Reshaping a nanobody against holo-[acyl-carrier-protein] synthase

The target was holo-[acyl-carrier-protein] synthase, with this sequence: MKGIGIDIIEIGRIKDAVNNYGEKFLRRVYSPTEIKYCTRQKAYRIPELAVRFAAKEAYSKAMGTGIKGFGRSNRGLEWQDIEIVNNQDGKPHLSFQGKILDNVQVSLSHSRDYAVASVYVES

The starting binder was this nanobody: QVKLEESGGGLVQAGGSLRLSCAASERSFKPYFAAWFRQAPGAEREFVAVIVWVVGIGYYADSVKGRFTISRDNAKVTVYLQMNNLKREDTAVYFCAVSLSRNASISEDDFDYWGQGTQVTVSS

Structure prediction before any mutation:
């Protein structure tokens, strides 16, 4: 079955989470590889973190399963099972539990204030 | 509270074009997403296109990709569907819908307000 999930998040919300919770937030949501990718010269690239957060939510929405929330829902996919991996050309791909999903396309975009992700899933 | 009103439907020959509009009743209304769905007689309502309101990026069902374009006018709080190269299979009632949630899928359950629909009929 084909599915699509779309998520938009304010970049400032991710910035606030990083500032308030630091590594606790980062390690709950992102893989070590994603954290390394989103870190340049000892600083976090907040927009890159935000689009990956949105992408994980978009994937869970496309699958119809949801993702475990920070207080509203303890059902759904684990954040750490979903990973955004960039190929050598910088194109993002989605990995689930360590496996690149060939039937999934992900698109990441951000503006000054918003991060948008879409996930398209083929059956 | 918020009302959505579709317009622009009608009869068109195959290969032709139509532009649908959907206007919100309140100019201060700001959804996260606006979408078009359609329903042919005897079929379930299906997703057509969705736009992310604040950035204007659109996403499409495979069946309409490359032929349809979703857009919006922020000042008029109006979403549009430009339909080109229409096919007989595009015949349906078209509904606009909006979501106040920051994420959405192709499920109609994710949309909070709906228009009444406008008929599009594509003749041979």
């Amino acid at each position: 079955m084909k599915g699509i999930g779309i998520d938009i998040i304010e970049i400032g919300r991710i910035k606030d989470a990083v500032n308030n919770y630091g590594e606790k937030f980062l390690r709950r949501v992102y893989s070590p590889t994603e954290i390394k990718y989103c870190t340049r010269q000892k600083a976090y690239r907040i927009p890159e973190l935000a689009v990956r957060f949105a992408a994980k939510e978009a994937y869970s929405k496309a699958m119809g399963t949801g993702i475990k929330g920070f207080g509203r829902s303890n059902r759904g996919l684990e954040w750490q099972d979903i990973e955004i991996v960039n190929n050598q050309d910088g194109k993002p791909h989605l990995s689930f539990q360590g496996k690149i999903l060939d039937n999934v396309q992900v698109s990441l975009s951000h503006s000054r204030d918003y991060a948008v992700a879409s996930v398209y899933v083929e059956s | 509270q918020v009302k959505l009103e579709e317009s622009g439907g009608g009869l068109v020959q195959a290969g032709g074009s139509l532009r649908l509009s959907c206007a919100a009743s309140e100019r201060s209304f700001k959804p996260y997403f606006a979408a078009w769905f359609r329903q042919a007689p005897g079929a379930e309502r299906e997703f057509v296109a969705v736009i992310v309101w604040v950035v204007g990026i659109g996403y499409y069902a495979d069946s309409v990709k490359g032929r349809f374009t979703i857009s919006r006018d922020n000042a008029k709080v109006t979403v549009y569907l430009q339909m080109n190269n229409l096919k007989r299979e595009d015949t349906a009632v078209y509904f606009c819908a909006v979501s106040l949630s920051r994420n959405a899928s192709i499920s109609e359950d994710d949309f909070d307000y709906w228009g009444q629909g406008t008929q599009v009929t594509v003749s041979s």

The site lay along a strand of the target, where the hydrophobic I4, I6 and I8 ran beside the acidic D7. Neighboring strands supplied Y114, V116 and S118, and helices supplied R13, E57 and K61. The nanobody's CDR3 formed backbone hydrogen bonds with that first strand, while CDR1 and CDR2 covered hydrophobic side chains. Numbering ran sequentially along each chain, without an antibody scheme. Every structure, and every gain or loss of binding, was computed rather than measured.

We began with A104->R in CDR3, where the alanine's backbone hydrogen-bonded to the target's I6. Predicted binding went down relative to the starting design, our initial baseline. The arginine formed salt bridges with the target's D7 and E57 and paired its backbone with I8, as the binder's R102 had done. The whole nanobody shifted and CDR2 lost contacts, which probably outweighed the new ones.

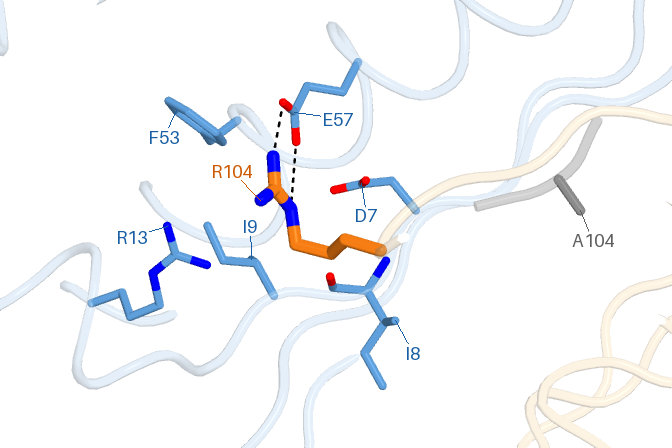
A104->R near target D7, I8 and E57, with the old binder laid onto the new pose, the old side chain gray, the new one orange and target residues blue. Here and below, any dashes link polar atoms that lie close in one sampled model; some don't hold up in repeat predictions, and the text doesn't count them.

Next came V54->A + I106->F. The CDR2 valine rested against the target's Y114, and the CDR3 isoleucine against its I4. This candidate was predicted to outperform the baseline and replaced it. The alanine kept its contact, the binder's V55 joined it, and the phenylalanine reached the target's M1 as well as I4. A broader hydrophobic surface may have helped, though this comparison could not separate the mutations.

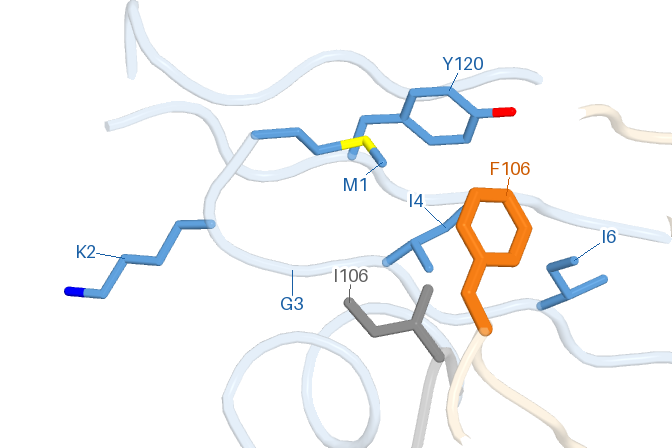
I106->F with target M1, I4 and I6.

F33->W enlarged a CDR1 ring that lay across the target's I6 and I8. Put simply, the nanobody was expected to stick far less tightly. No reliable binding arrangement emerged, so we could only suspect that tryptophan was too bulky there.

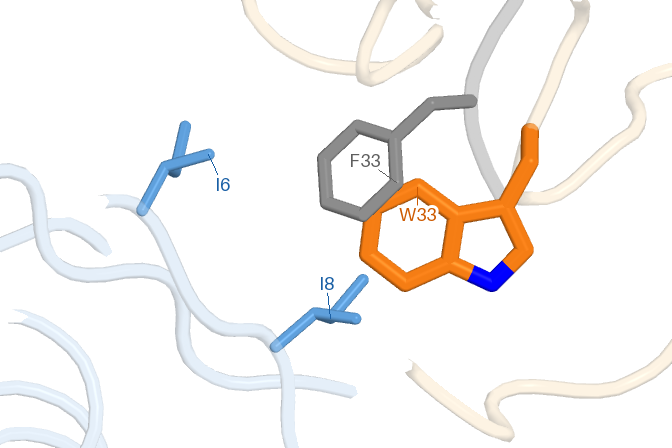
F33->W with target I6 and I8.

A104->K returned to the alanine paired with the target's I6. The calculation suggested much poorer binding. The backbone hydrogen bond survived, so the contacts did not explain the drop. Repulsion from the target's nearby K61 was one possibility.

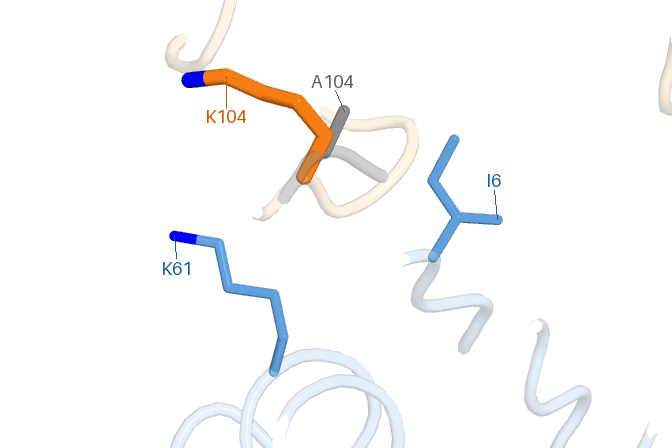
A104->K with target I6 and K61.

A104->G removed the side chain from that same backbone partner of the target's I6. In this variant, the modelled interaction was weakened. The pairing remained, but the binder's R102 lost a hydrogen bond to the backbone of the target's I8. Glycine's flexibility may have loosened the loop.

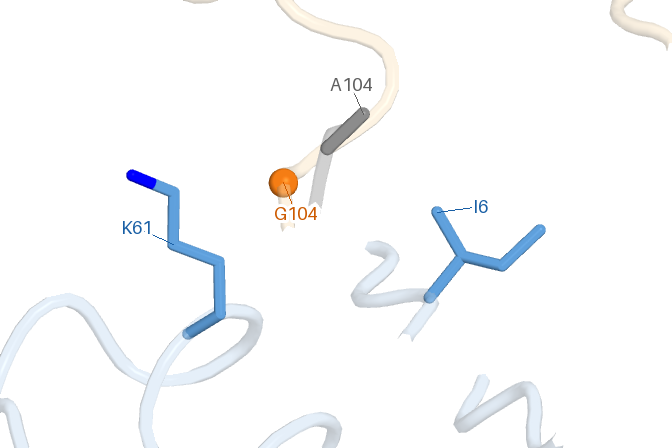
A104->G with target I6 and K61.

N103->R replaced a CDR3 asparagine that touched and hydrogen-bonded to the target's D7. Predicted binding fell, even though the arginine made salt bridges with the target's D7 and E57. The binder's R102 already engaged both, so a second long cation may have added more crowding than attraction.

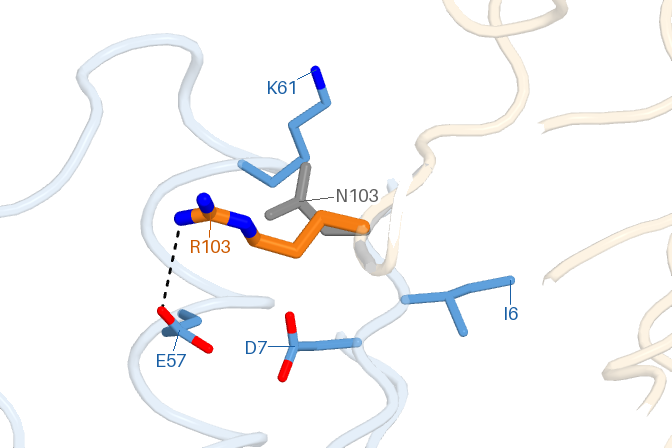
N103->R with target D7, E57 and K61.

S105->M lengthened a CDR3 serine that sat against the target's K61. This candidate's computed binding fell far short of the baseline, and the complex could not be modelled with confidence. There may have been room for only a small side chain.

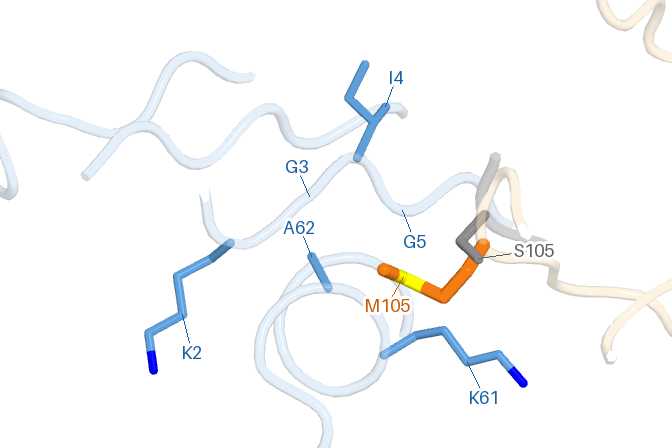
S105->M with target I4, G5 and K61.

N103->T revisited the asparagine bonded to the target's D7. It was predicted to make the nanobody hold on much more tightly, and became the baseline. The threonine nestled against the target's D7 and K61, while the binder's V55 reached the target's V116 and its R102 reached the target's I9. Threonine is short, polar and suited to extended backbones, so it plausibly fitted and steadied the loop better than asparagine or arginine.

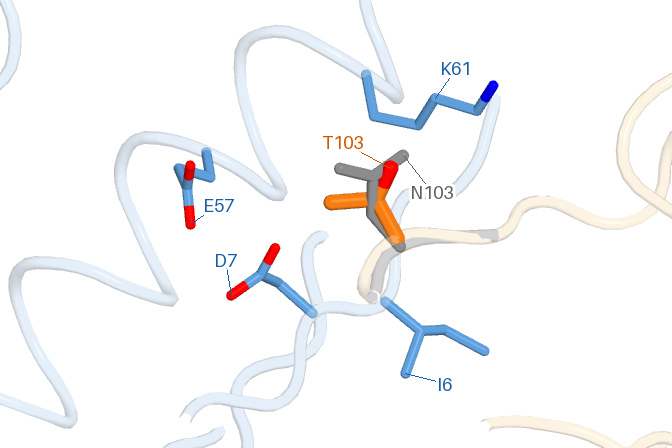
N103->T with target D7, E57 and K61.

F33->W + V55->P altered the ring over the target's I6 and I8, along with the CDR2 valine touching its Y114 and V116. The modelling pointed to far poorer binding and yielded no trustworthy complex. Tryptophan alone had done the same, so we learned little about the proline.

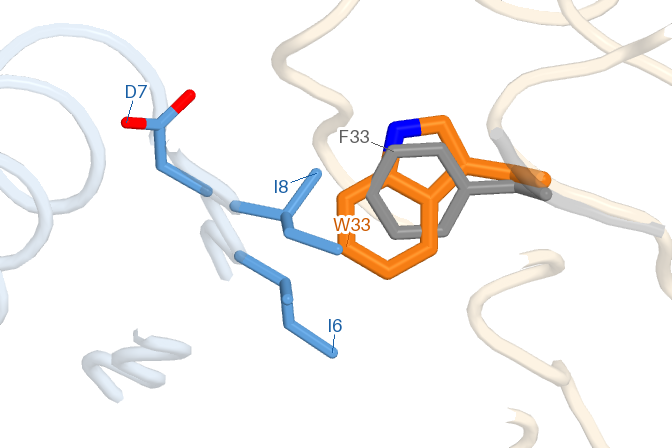
F33->W with target I6, D7 and I8.

Y59->N exchanged a CDR2 tyrosine that leaned on the target's I6 and S118. Here the predicted interaction was greatly weakened. Asparagine kept I6 but lost S118, and the binder's V55 and S105 lost touch with the target's V116 and I4, respectively. The tyrosine ring probably filled space that a small amide could not.

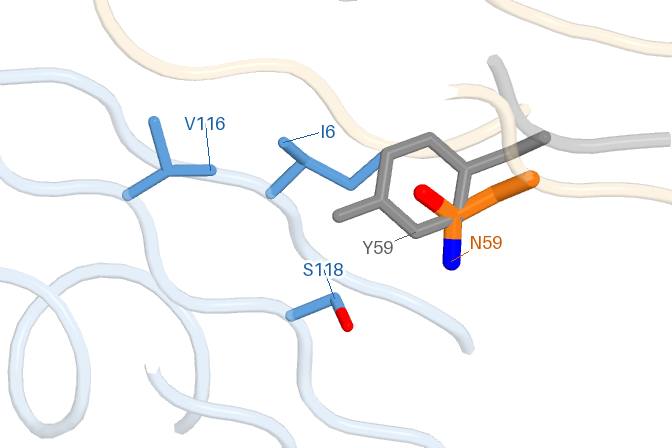
Y59->N with target I6, V116 and S118.

F106->I restored the original residue where phenylalanine now met the target's I4. Computed binding went down sharply. Isoleucine still touched I4, but the same neighboring contacts of the binder's V55 and S105 disappeared. This isolated phenylalanine's value, at least in this baseline, and suggested that its ring helped seat the wider interface.

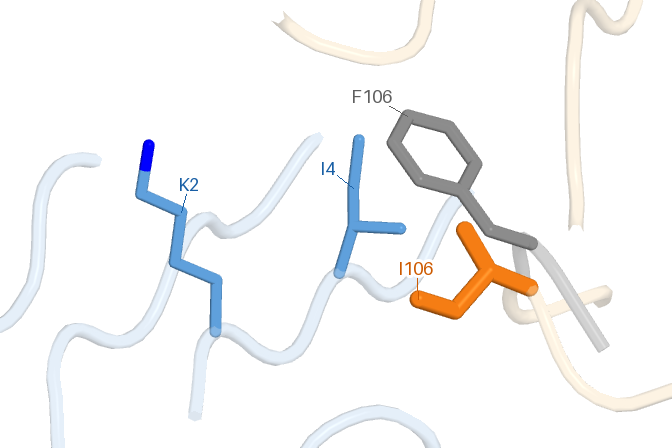
F106->I with target K2 and I4.

Y59->R + D110->G changed both the tyrosine on the target's I6 and S118 and a CDR3 aspartate salt-bridged to its K61. The candidate was expected to underperform the baseline by a wide margin. Arginine hydrogen-bonded to S118 but left I6, and glycine made no lasting contact. Losing the hydrophobic cover, the salt bridge or both could have been responsible.

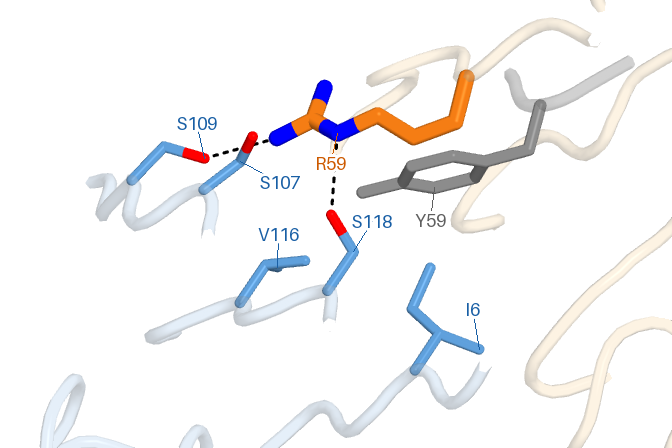
Y59->R with target I6, V116 and S118.

Y59->W + F106->Y swapped the aromatic residues lying on the target's I6 and S118 and on its I4. In short, the nanobody was predicted to bind much less tightly. Yet tryptophan added contacts with the target's V116 and Y120, including a hydrogen bond to the latter, and tyrosine kept I4. The binder's V55 lost its contact with V116, but the contacts did not explain so large a drop or single out either mutation.

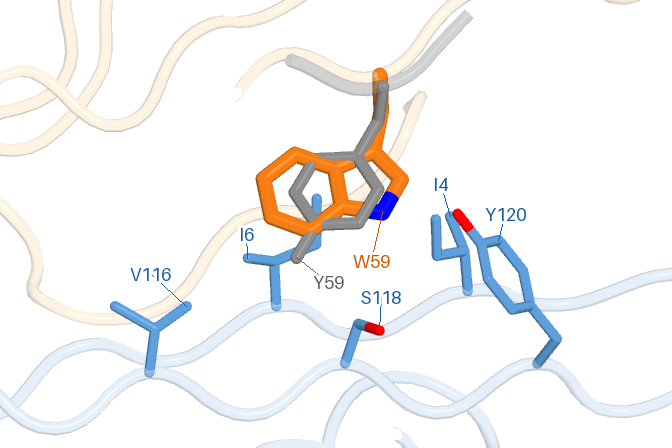
Y59->W with target I6, V116, S118 and Y120.

Y32->K + S105->A replaced a CDR1 tyrosine touching the target's I8 and the serine now touching its I4 and K61. The calculation indicated much poorer binding. Lysine found no stable partner, alanine kept only K61, and the binder's R102 again lost a hydrogen bond to the target's I8 backbone. Either mutation might have cost useful packing.

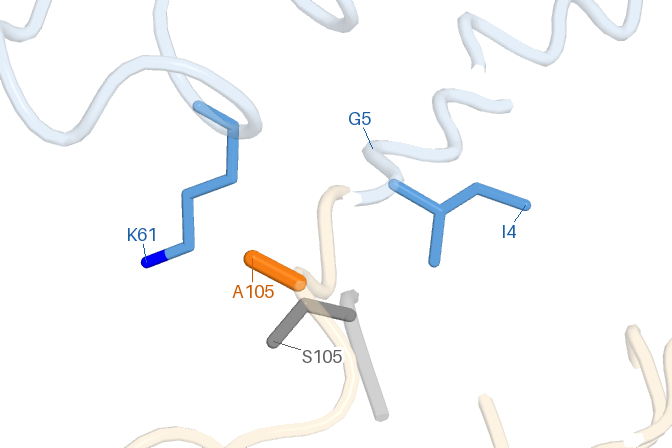
S105->A with target I4, G5 and K61.

Y59->D + D110->Y changed the tyrosine over the target's I6 and S118 and the aspartate paired with its K61. The modelled interaction was severely weakened, with no dependable placement of the nanobody. A charge beside hydrophobic I6 and a broken salt bridge were both plausible causes.

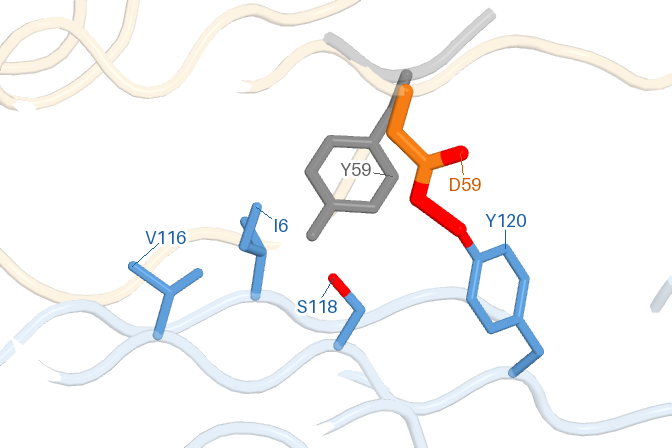
Y59->D with target I6, V116 and S118.

A104->V put a branched side chain on the backbone partner of the target's I6. Predicted binding went up, and this became the baseline. The backbone bond persisted and the binder's V55 lost the target's V116, so the contacts did not account for the gain. Compact, uncharged valine favors strand geometry, and may have supported the pairing better than alanine, flexible glycine or the long cations.

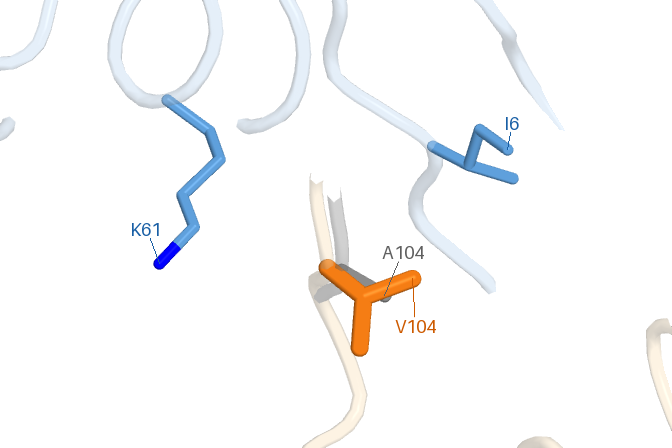
A104->V with target I6 and K61.

Y32->I + F106->V replaced the tyrosine that touched the target's I8 and now hydrogen-bonded to its E10, together with the phenylalanine on its I4. Computed binding lagged far behind the baseline. Isoleucine only grazed I8 and lost the hydrogen bond, while valine kept I4 but the binder's S105 slipped off it. Both smaller side chains probably covered less surface, though their effects were not separated.

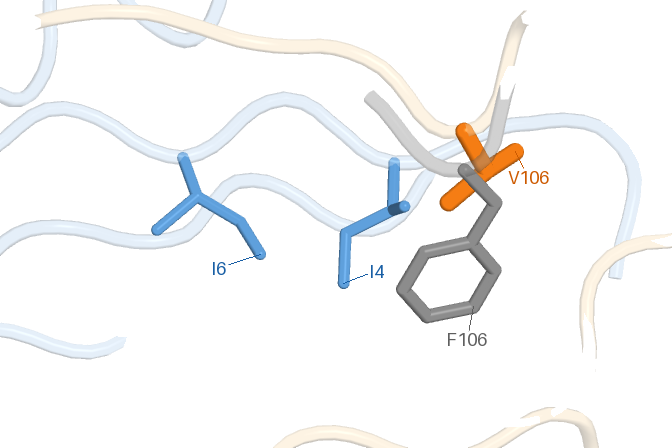
F106->V with target I4 and I6.

The best design carried V54->A + N103->T + A104->V + I106->F and was predicted to bind far better than the start, with a confidently modelled interface. Its sequence was: QVKLEESGGGLVQAGGSLRLSCAASERSFKPYFAAWFRQAPGAEREFVAVIVWAVGIGYYADSVKGRFTISRDNAKVTVYLQMNNLKREDTAVYFCAVSLSRTVSFSEDDFDYWGQGTQVTVSS

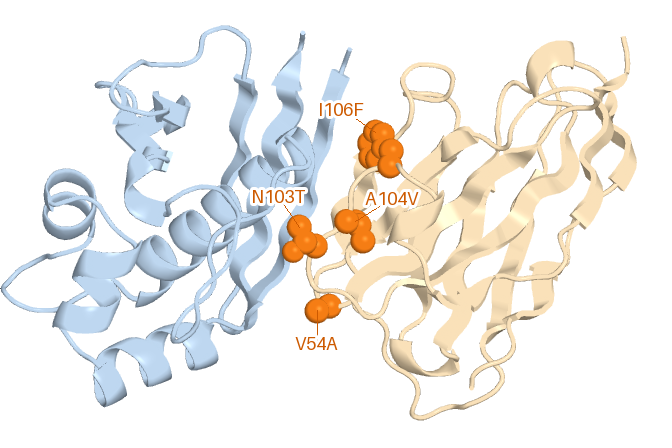
The whole final complex, with the target pale blue, the binder pale orange and side chains differing from the start as orange spheres.

What the predictions favored was a CDR3 lying closely along the target's strand. The binder's R102 and V104 paired with the backbone of the target's I8 and I6, with R102 also salt-bridging the target's D7 and E57. Binder position 103 preferred short, polar threonine, which in the final model hydrogen-bonded to the target's D7. Position 104 preferred compact valine, and 105 did best as serine.

Around that core, the predictions favored the binder's F33 over the target's I6 and I8, its Y59 over I6 and S118, and its F106 on I4. The binder's Y32 and its D110, which balanced the target's K61, also seemed worth keeping, although they were changed only alongside other residues, as was position 54. The things to avoid were extra positive charge at binder positions 103 and 104, glycine at 104, more bulk at 33 or 105, and smaller replacements for the rings at 59 and 106. Added salt bridges and hydrogen bonds did not by themselves bring better predicted binding.